Researcher: The target is the minor capsid protein.

Target sequence: MLKFPKNAAKQTITLKKYLGEDDGDGFYPEPEYATPVQIDHVVFQPETIYQGTNNDRQIVASAVVFLYANVSSPMPKLTQDNLQSIIAFEGHEYTLERLVDNRQPFSNELFSYELEVL

Starting minibinder sequence: SEEEKYKAISLIIAALNAMGSPGARKVARAMLEVLRSGGSEEKIRELRELAKKEGDEDLEEAVKEFEEVLSQ

A model of the two together, with the target as the first chain:
Amino acid sequence: MLKFPKNAAKQTITLKKYLGEDDGDGFYPEPEYATPVQIDHVVFQPETIYQGTNNDRQIVASAVVFLYANVSSPMPKLTQDNLQSIIAFEGHEYTLERLVDNRQPFSNELFSYELEVL
Amino acid sequence: SEEEKYKAISLIIAALNAMGSPGARKVARAMLEVLRSGGSEEKIRELRELAKKEGDEDLEEAVKEFEEVLSQ
């Protein structure tokens, strides 16, 4: 069983989980977010991620936030439905663009999320 | 022990993820696939080739350390 070392995860983020758009009662659907949650023991790692070709190459993420199931607290439950969630770190807000879900080698237990943010 | 082996591998993965490079994260995920396969020769070759393709000497060294831990 892989266990991330707690001493290597000393950063804090705030997560505002995207819940989708409200139903069709309004003329313009608006995004719905959960109550913000502070998550301790994470890693915020700057990393530039590009997409596209030639003159259309664009930055699609500027950092990766690592959440490790054994140390990050509270540990959220995230799926592809939560893309566009808002992550705050050191006075800046980022949007969740891609979610990588890593499982333990011999079980279906979560090892980590990698949150690619812009 | 098996527990010490997985602790060492977790540290290698943590170091790769701290490099700030997509190539390092790919190598770290490929190490998980090697573990999932029970250390298959095919997955280890794929891991080595990935590290070479990325062209970063630090990634090849991390793969070497990973293989040394697996062999203990």

Every structure and change in binding here is computed, not measured.

Does the binder variant A14V show enhanced affinity over the starting design?

Modeller: No, predicted affinity is greatly diminished. A14, in the binder's first helix, rests against target F4, and with valine there is no reliable bound pose. The branched side chain may be hard to accommodate in this sequence. The start remains the working design.

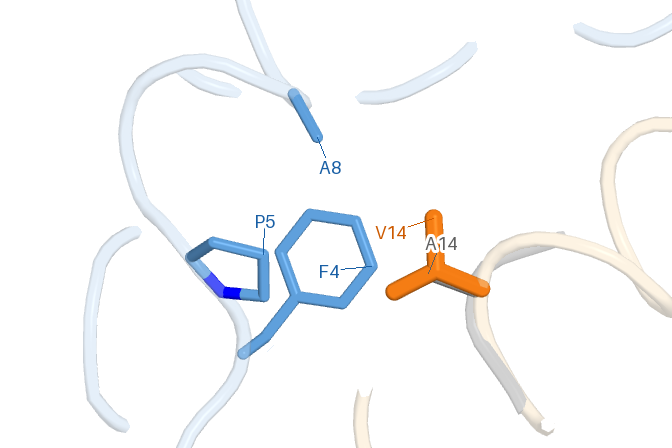
A14V near target F4, P5 and A8, with the old side chain gray, the new one orange and target residues blue. Dashes in these pictures mark polar contacts in a single prediction; the discussion ignores those that don't recur across predictions.

Researcher: Is S10M bad news for binding?

Modeller: Yes, predicted binding suffers badly. Binder S10, also in the first helix, hydrogen-bonds to the backbone of target K3. Methionine is longer and lacks the hydroxyl, but the variant's placement is too uncertain to show whether either difference is responsible. We keep serine.

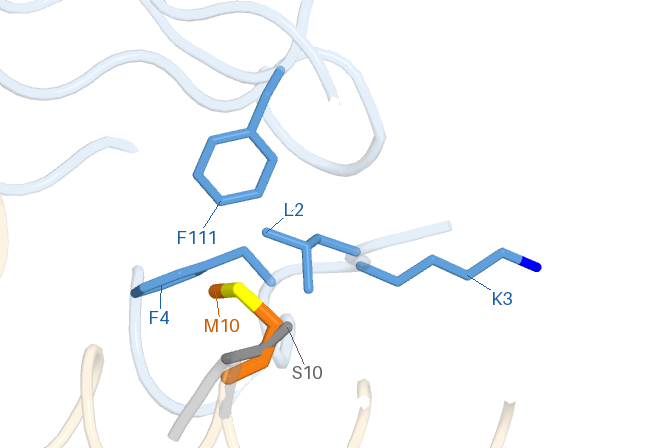
S10M beside target L2, K3, F4 and F111.

Researcher: Does the variant combining L11F, R29H and R36K hold on to the target more tightly?

Modeller: Seemingly not; its modelled grip loosens sharply. In the working design, binder L11 touches target P5. On the second helix, binder R29 forms a salt bridge with target E114, close to the like charge of target R98, and binder R36 hydrogen-bonds to the backbone of target R103 and Q104. The variant has no dependable pose, and no single mutation can take the blame. All three are dropped.

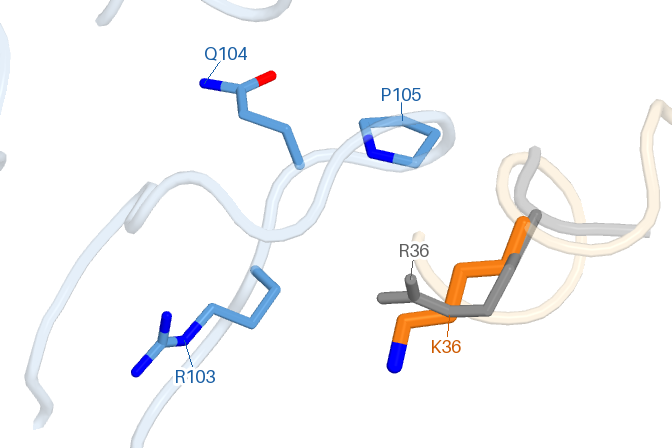
R36K near target R103, Q104 and P105, with the variant laid onto the earlier design's pose.

Researcher: Do A14V, L32P and R36K together enhance affinity over the working design?

Modeller: Yes, predicted affinity is enhanced, and this becomes the working design. Binder V14 reaches target P5 as well as F4. Position 32, in the binder's second helix, trades contact with target N102 for the nonpolar target L2. Binder K36 leans on target P105 but lacks arginine's backbone hydrogen bonds. Elsewhere, binder Y6 and L35 leave target L2, and binder N17 loses its hydrogen bond to target Y68.

A14V was harmful alone, so its effect appears to depend on its companions. Proline often bends a helix and might help valine fit, though this variant cannot separate their contributions.

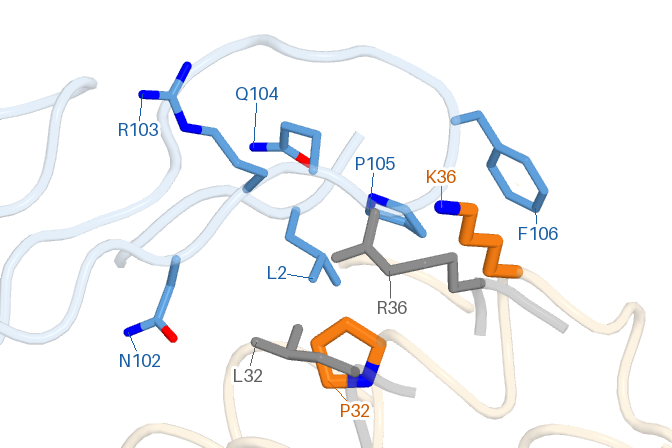
R36K and L32P with target L2, N102, R103, Q104, P105 and F106.

Researcher: Frankly, is N17F bad news for binding?

Modeller: No, the prediction is neutral news. N17, in the binder's first helix, lies against target F66, whereas phenylalanine meets target N102 and F111 in a shifted pose. Binder I13 and V14 pick up target L2, and binder A18 picks up target F4. In exchange, binder Y6 leaves target M1, binder I9 leaves target L2, and binder S10 loses its bond to target K3. The gains and losses plausibly cancel, and N17 stays.

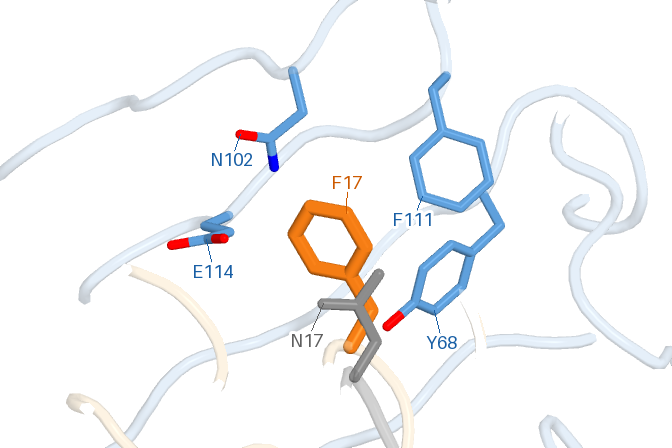
N17F near target Y68, N102, F111 and E114, with the old binder laid onto the new pose.

Researcher: Does the A18I variant hold the target more tightly?

Modeller: Seemingly not; its predicted grip loosens. A18, in the binder's first helix, only grazes target Q45, and isoleucine merely brushes target V43 and Q45. The extra bulk buys no real packing, although these contacts do not explain the decline. Alanine remains.

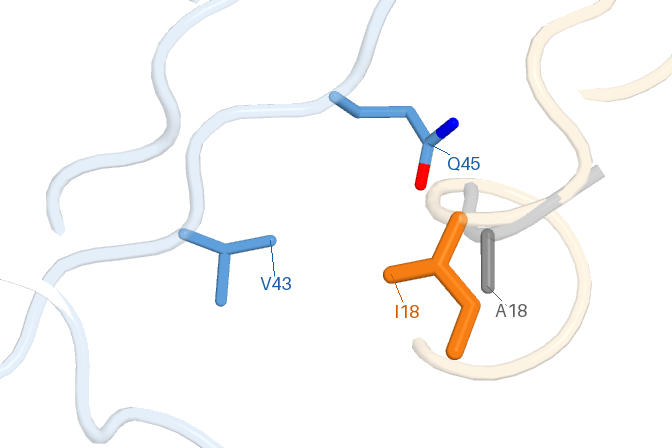
A18I beside target V43 and Q45.

Researcher: Does the P22E variant show enhanced affinity?

Modeller: No, computed affinity is much diminished. P22, in the binder's second helix, sits against target E47, and the glutamate variant cannot be placed with confidence. Repulsion between the two acidic side chains is a reasonable guess. We retain proline.

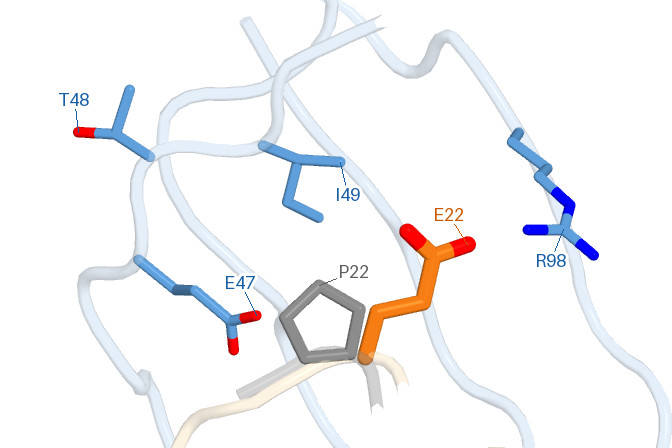
P22E near target E47, T48, I49 and R98.

Researcher: Is S10M bad news on the current working design?

Modeller: No, good news: predicted binding rises, and M10 is carried forward. Serine's hydrogen bond to the target backbone gives way to packing against target K3, F4 and F111. Binder R25 also gains packing with target E114, while binder I9 loses target L2. A flexible, nonpolar methionine probably suits those aromatic rings. The same mutation did very poorly in the starting design, so the benefit seems to need the setting created by the mutations at binder positions 14, 32 and 36.

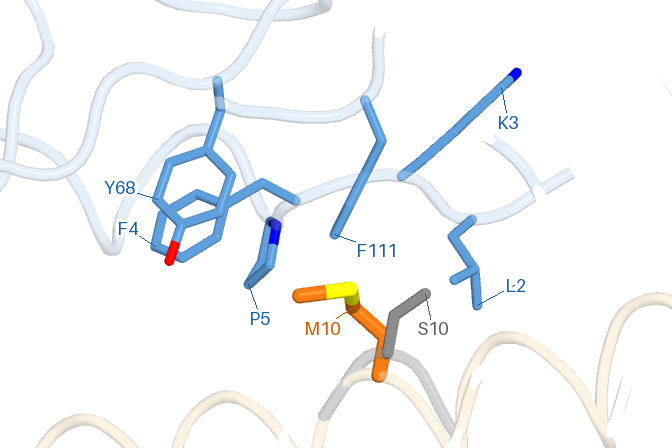
S10M among target L2, K3, F4, P5, Y68 and F111.

Researcher: Does the P32Q variant hold on more tightly?

Modeller: Seemingly not; the modelled grip is far looser. Binder P32 contacts target L2, and with glutamine no convincing pose emerges. A longer, polar side chain may suit that leucine poorly, or the helix may need the shape proline gives it. P32 stays.

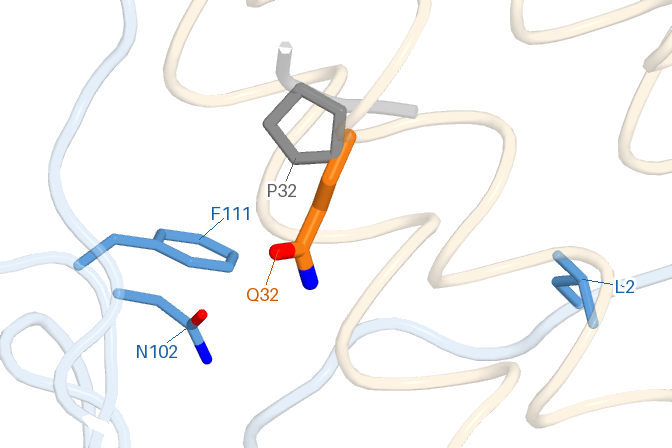
P32Q near target L2, N102 and F111.

Researcher: Does S21R enhance affinity over the working design?

Modeller: No, predicted affinity drops steeply, so serine is kept. S21, in a binder loop, just skims target E47. Arginine does no more, forming no salt bridge despite its opposite charge. Binder R29 gains contact with target N102, but binder P22 comes off target E47 and binder R25 loses its packing against target E114. The mutation may unsettle its neighbours while contributing little itself.

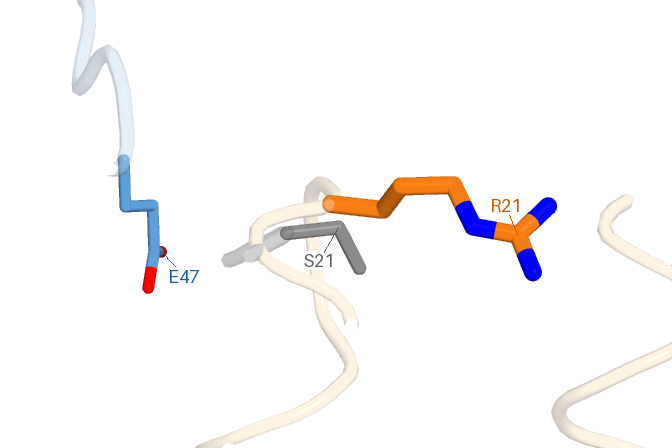
S21R beside target E47.

Researcher: Is R25M bad news for binding?

Modeller: Yes, binding is expected to suffer severely. R25, in the binder's second helix, lies against target V64 and F66, and both packs and forms salt bridges with target E47, E114 and E116. Methionine could offer a nonpolar surface but nothing to pair with that acidic cluster, which may be why it yields no trustworthy pose. Arginine stays.

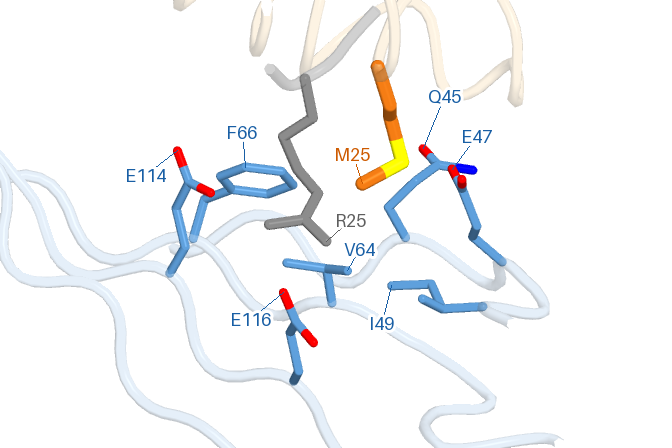
R25M among target E47, V64, F66, E114 and E116.

Researcher: Does R25Q give a tighter hold?

Modeller: Seemingly not; the predicted hold is far weaker, again without a reliable pose. Glutamine can hydrogen-bond, but it is shorter than arginine and uncharged. With a polar and a nonpolar replacement both faring so poorly, the target's glutamates probably call for positive charge at the end of a long side chain. We keep binder R25.

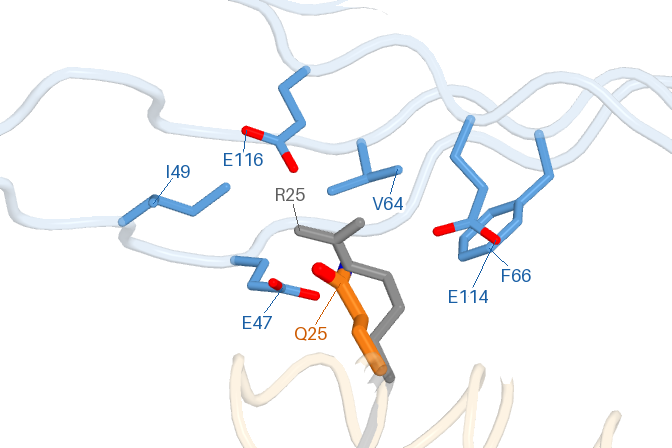
R25Q near target E47, V64, F66, E114 and E116, with the variant laid onto the earlier design's pose.

Researcher: Does the P32L variant show enhanced affinity?

Modeller: No, modelled affinity is greatly diminished, and proline is retained. This restores the binder's original leucine where proline touches target L2, and the pose becomes uncertain. Leucine was tolerated alongside binder A14, yet both variants pairing it with V14 do very badly. That suggests valine depends on proline here, although the contacts do not show how.

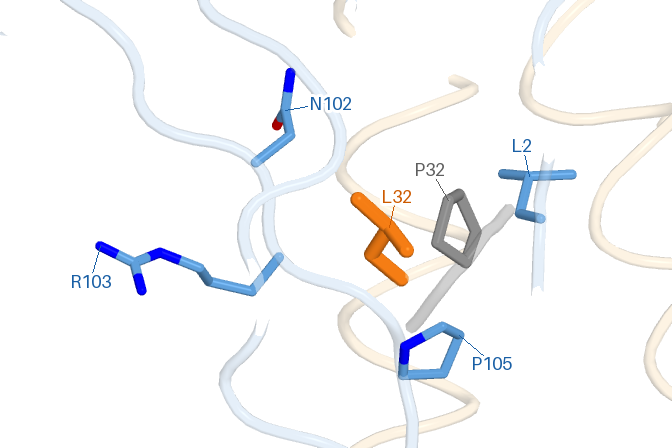
P32L near target L2, N102, R103 and P105.

Researcher: Is K36E bad news, then?

Modeller: Yes, predicted binding suffers heavily. Binder K36 rests on target P105, while the glutamate variant has no credible placement. Glutamate is shorter and negatively charged, so it may be a poor partner for the backbone carbonyl oxygens in this stretch of the target. The mutation is discarded.

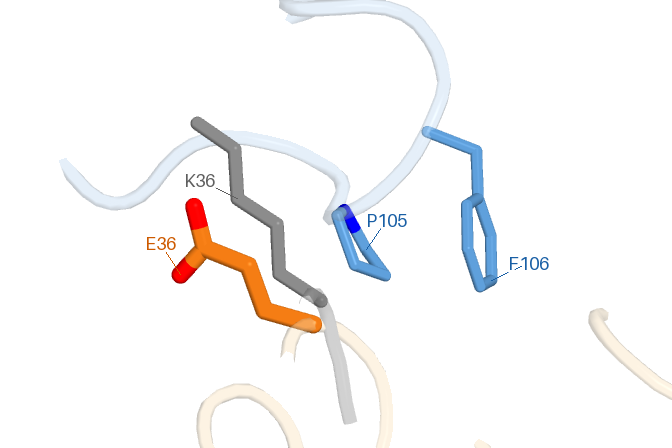
K36E beside target P105 and F106.

Researcher: Does the K36R variant hold on to the target more tightly?

Modeller: Seemingly yes; the predicted grip tightens, and R36 joins the working design. Arginine keeps lysine's contact with target P105 and adds hydrogen bonds to the backbone of target R103, Q104 and P105, though binder R25 loses its packing against target E114. The broad guanidinium group can probably engage backbone oxygens in a way that lysine's single amine cannot match. Since this undoes R36K, that mutation may simply have ridden along with A14V and L32P.

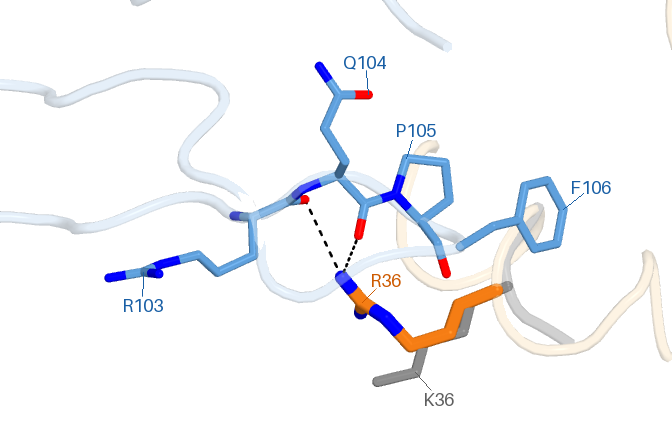
K36R with target R103, Q104, P105 and F106.

Researcher: Does L35H enhance affinity over this working design?

Modeller: No, computed affinity is sharply diminished. L35, in the binder's second helix, makes a nonpolar contact with target P105, and histidine leaves the pose in doubt. Its polar, rigid ring is presumably a poorer match for that proline. Leucine remains.

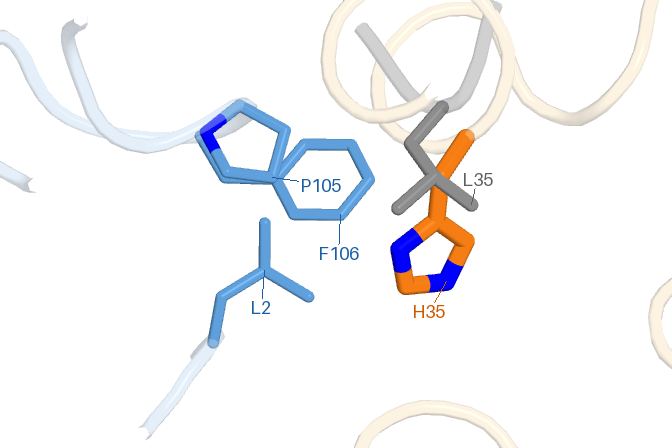
L35H near target L2, P105 and F106, with the variant laid onto the earlier design's pose.

Researcher: Is M10W bad news for binding?

Modeller: Yes, very bad news in the prediction. Binder M10 nestles against target K3, F4 and F111, whereas tryptophan gives no well-defined pose. The site may accept a side chain that can bend to fit while lacking room for a large, rigid ring system. We keep methionine.

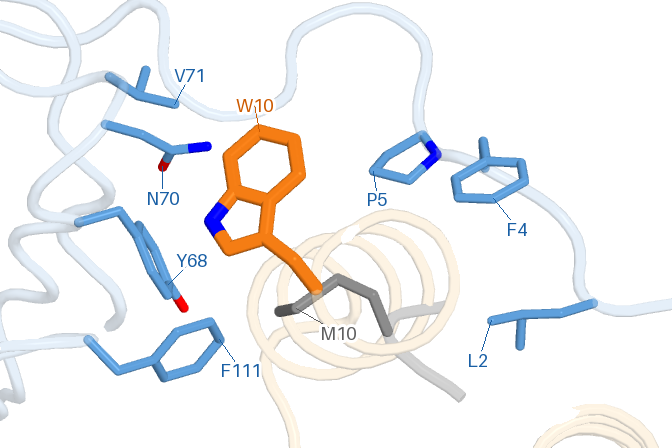
M10W among target L2, F4, P5, Y68 and F111.

Researcher: Does the P22Y variant grip more tightly?

Modeller: Seemingly not; its modelled grip loosens. Proline's packing against target E47 is replaced by a backbone hydrogen bond to that residue and a hydrogen bond to target R98. Binder R25 gains packing with target E114, and binder R29 with target V100. These added contacts do not explain the loss. Since glutamate also did worse, proline's shape near the start of the helix may matter, and it stays.

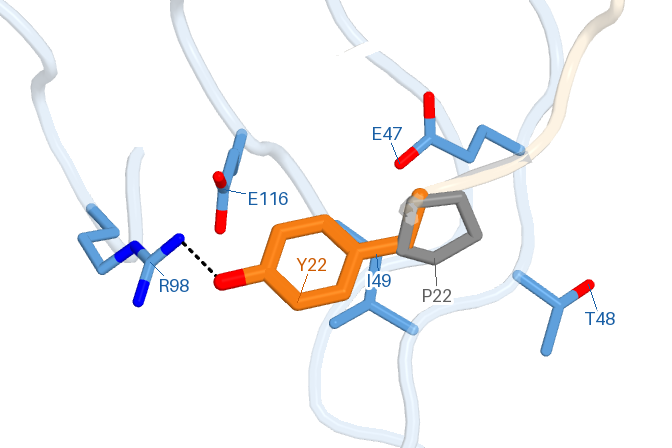
P22Y near target E47, T48, I49, R98 and E116.

Researcher: Which design comes out best overall?

Modeller: The one carrying S10M, A14V and L32P, with the original arginine back at position 36. It is predicted to bind far better than the start, and its interface is modelled with confidence.

Final sequence: SEEEKYKAIMLIIVALNAMGSPGARKVARAMPEVLRSGGSEEKIRELRELAKKEGDEDLEEAVKEFEEVLSQ

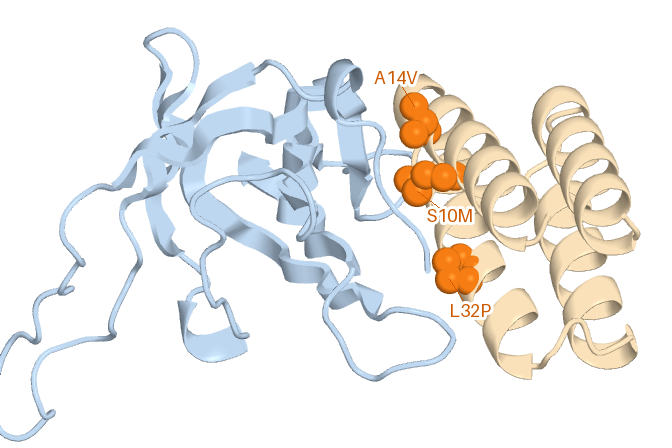
The whole final complex, with the target pale blue, the binder pale orange and the side chains that differ from the start as orange spheres.

Researcher: What does this target want from a binder?

Modeller: The predictions favor well-placed arginines combined with closely fitted nonpolar packing. Binder R25 pairs with target E47, E114 and E116 while lying over V64 and F66, and binder R36 hydrogen-bonds to the target backbone from R103 to P105. Flexible binder M10 suits target F4 and F111, and binder L35 suits target P105. Binder V14 covers target F4 and P5, but is favored only in designs that also have binder P32 against target L2, the same setting in which M10 helps. Proline is also preferred at binder position 22, against target E47. Binder Y6 touches target M1 and F106, and binder R29 pairs with target E114, though no variant isolates either.

The predictions argue against neutral replacements at binder position 25, glutamate at 22 or 36, histidine at 35, tryptophan at 10, and the bulkier residues tried at 18, 21 and 22. They also favor judging mutations in context, since one that hurts in one sequence can help in another.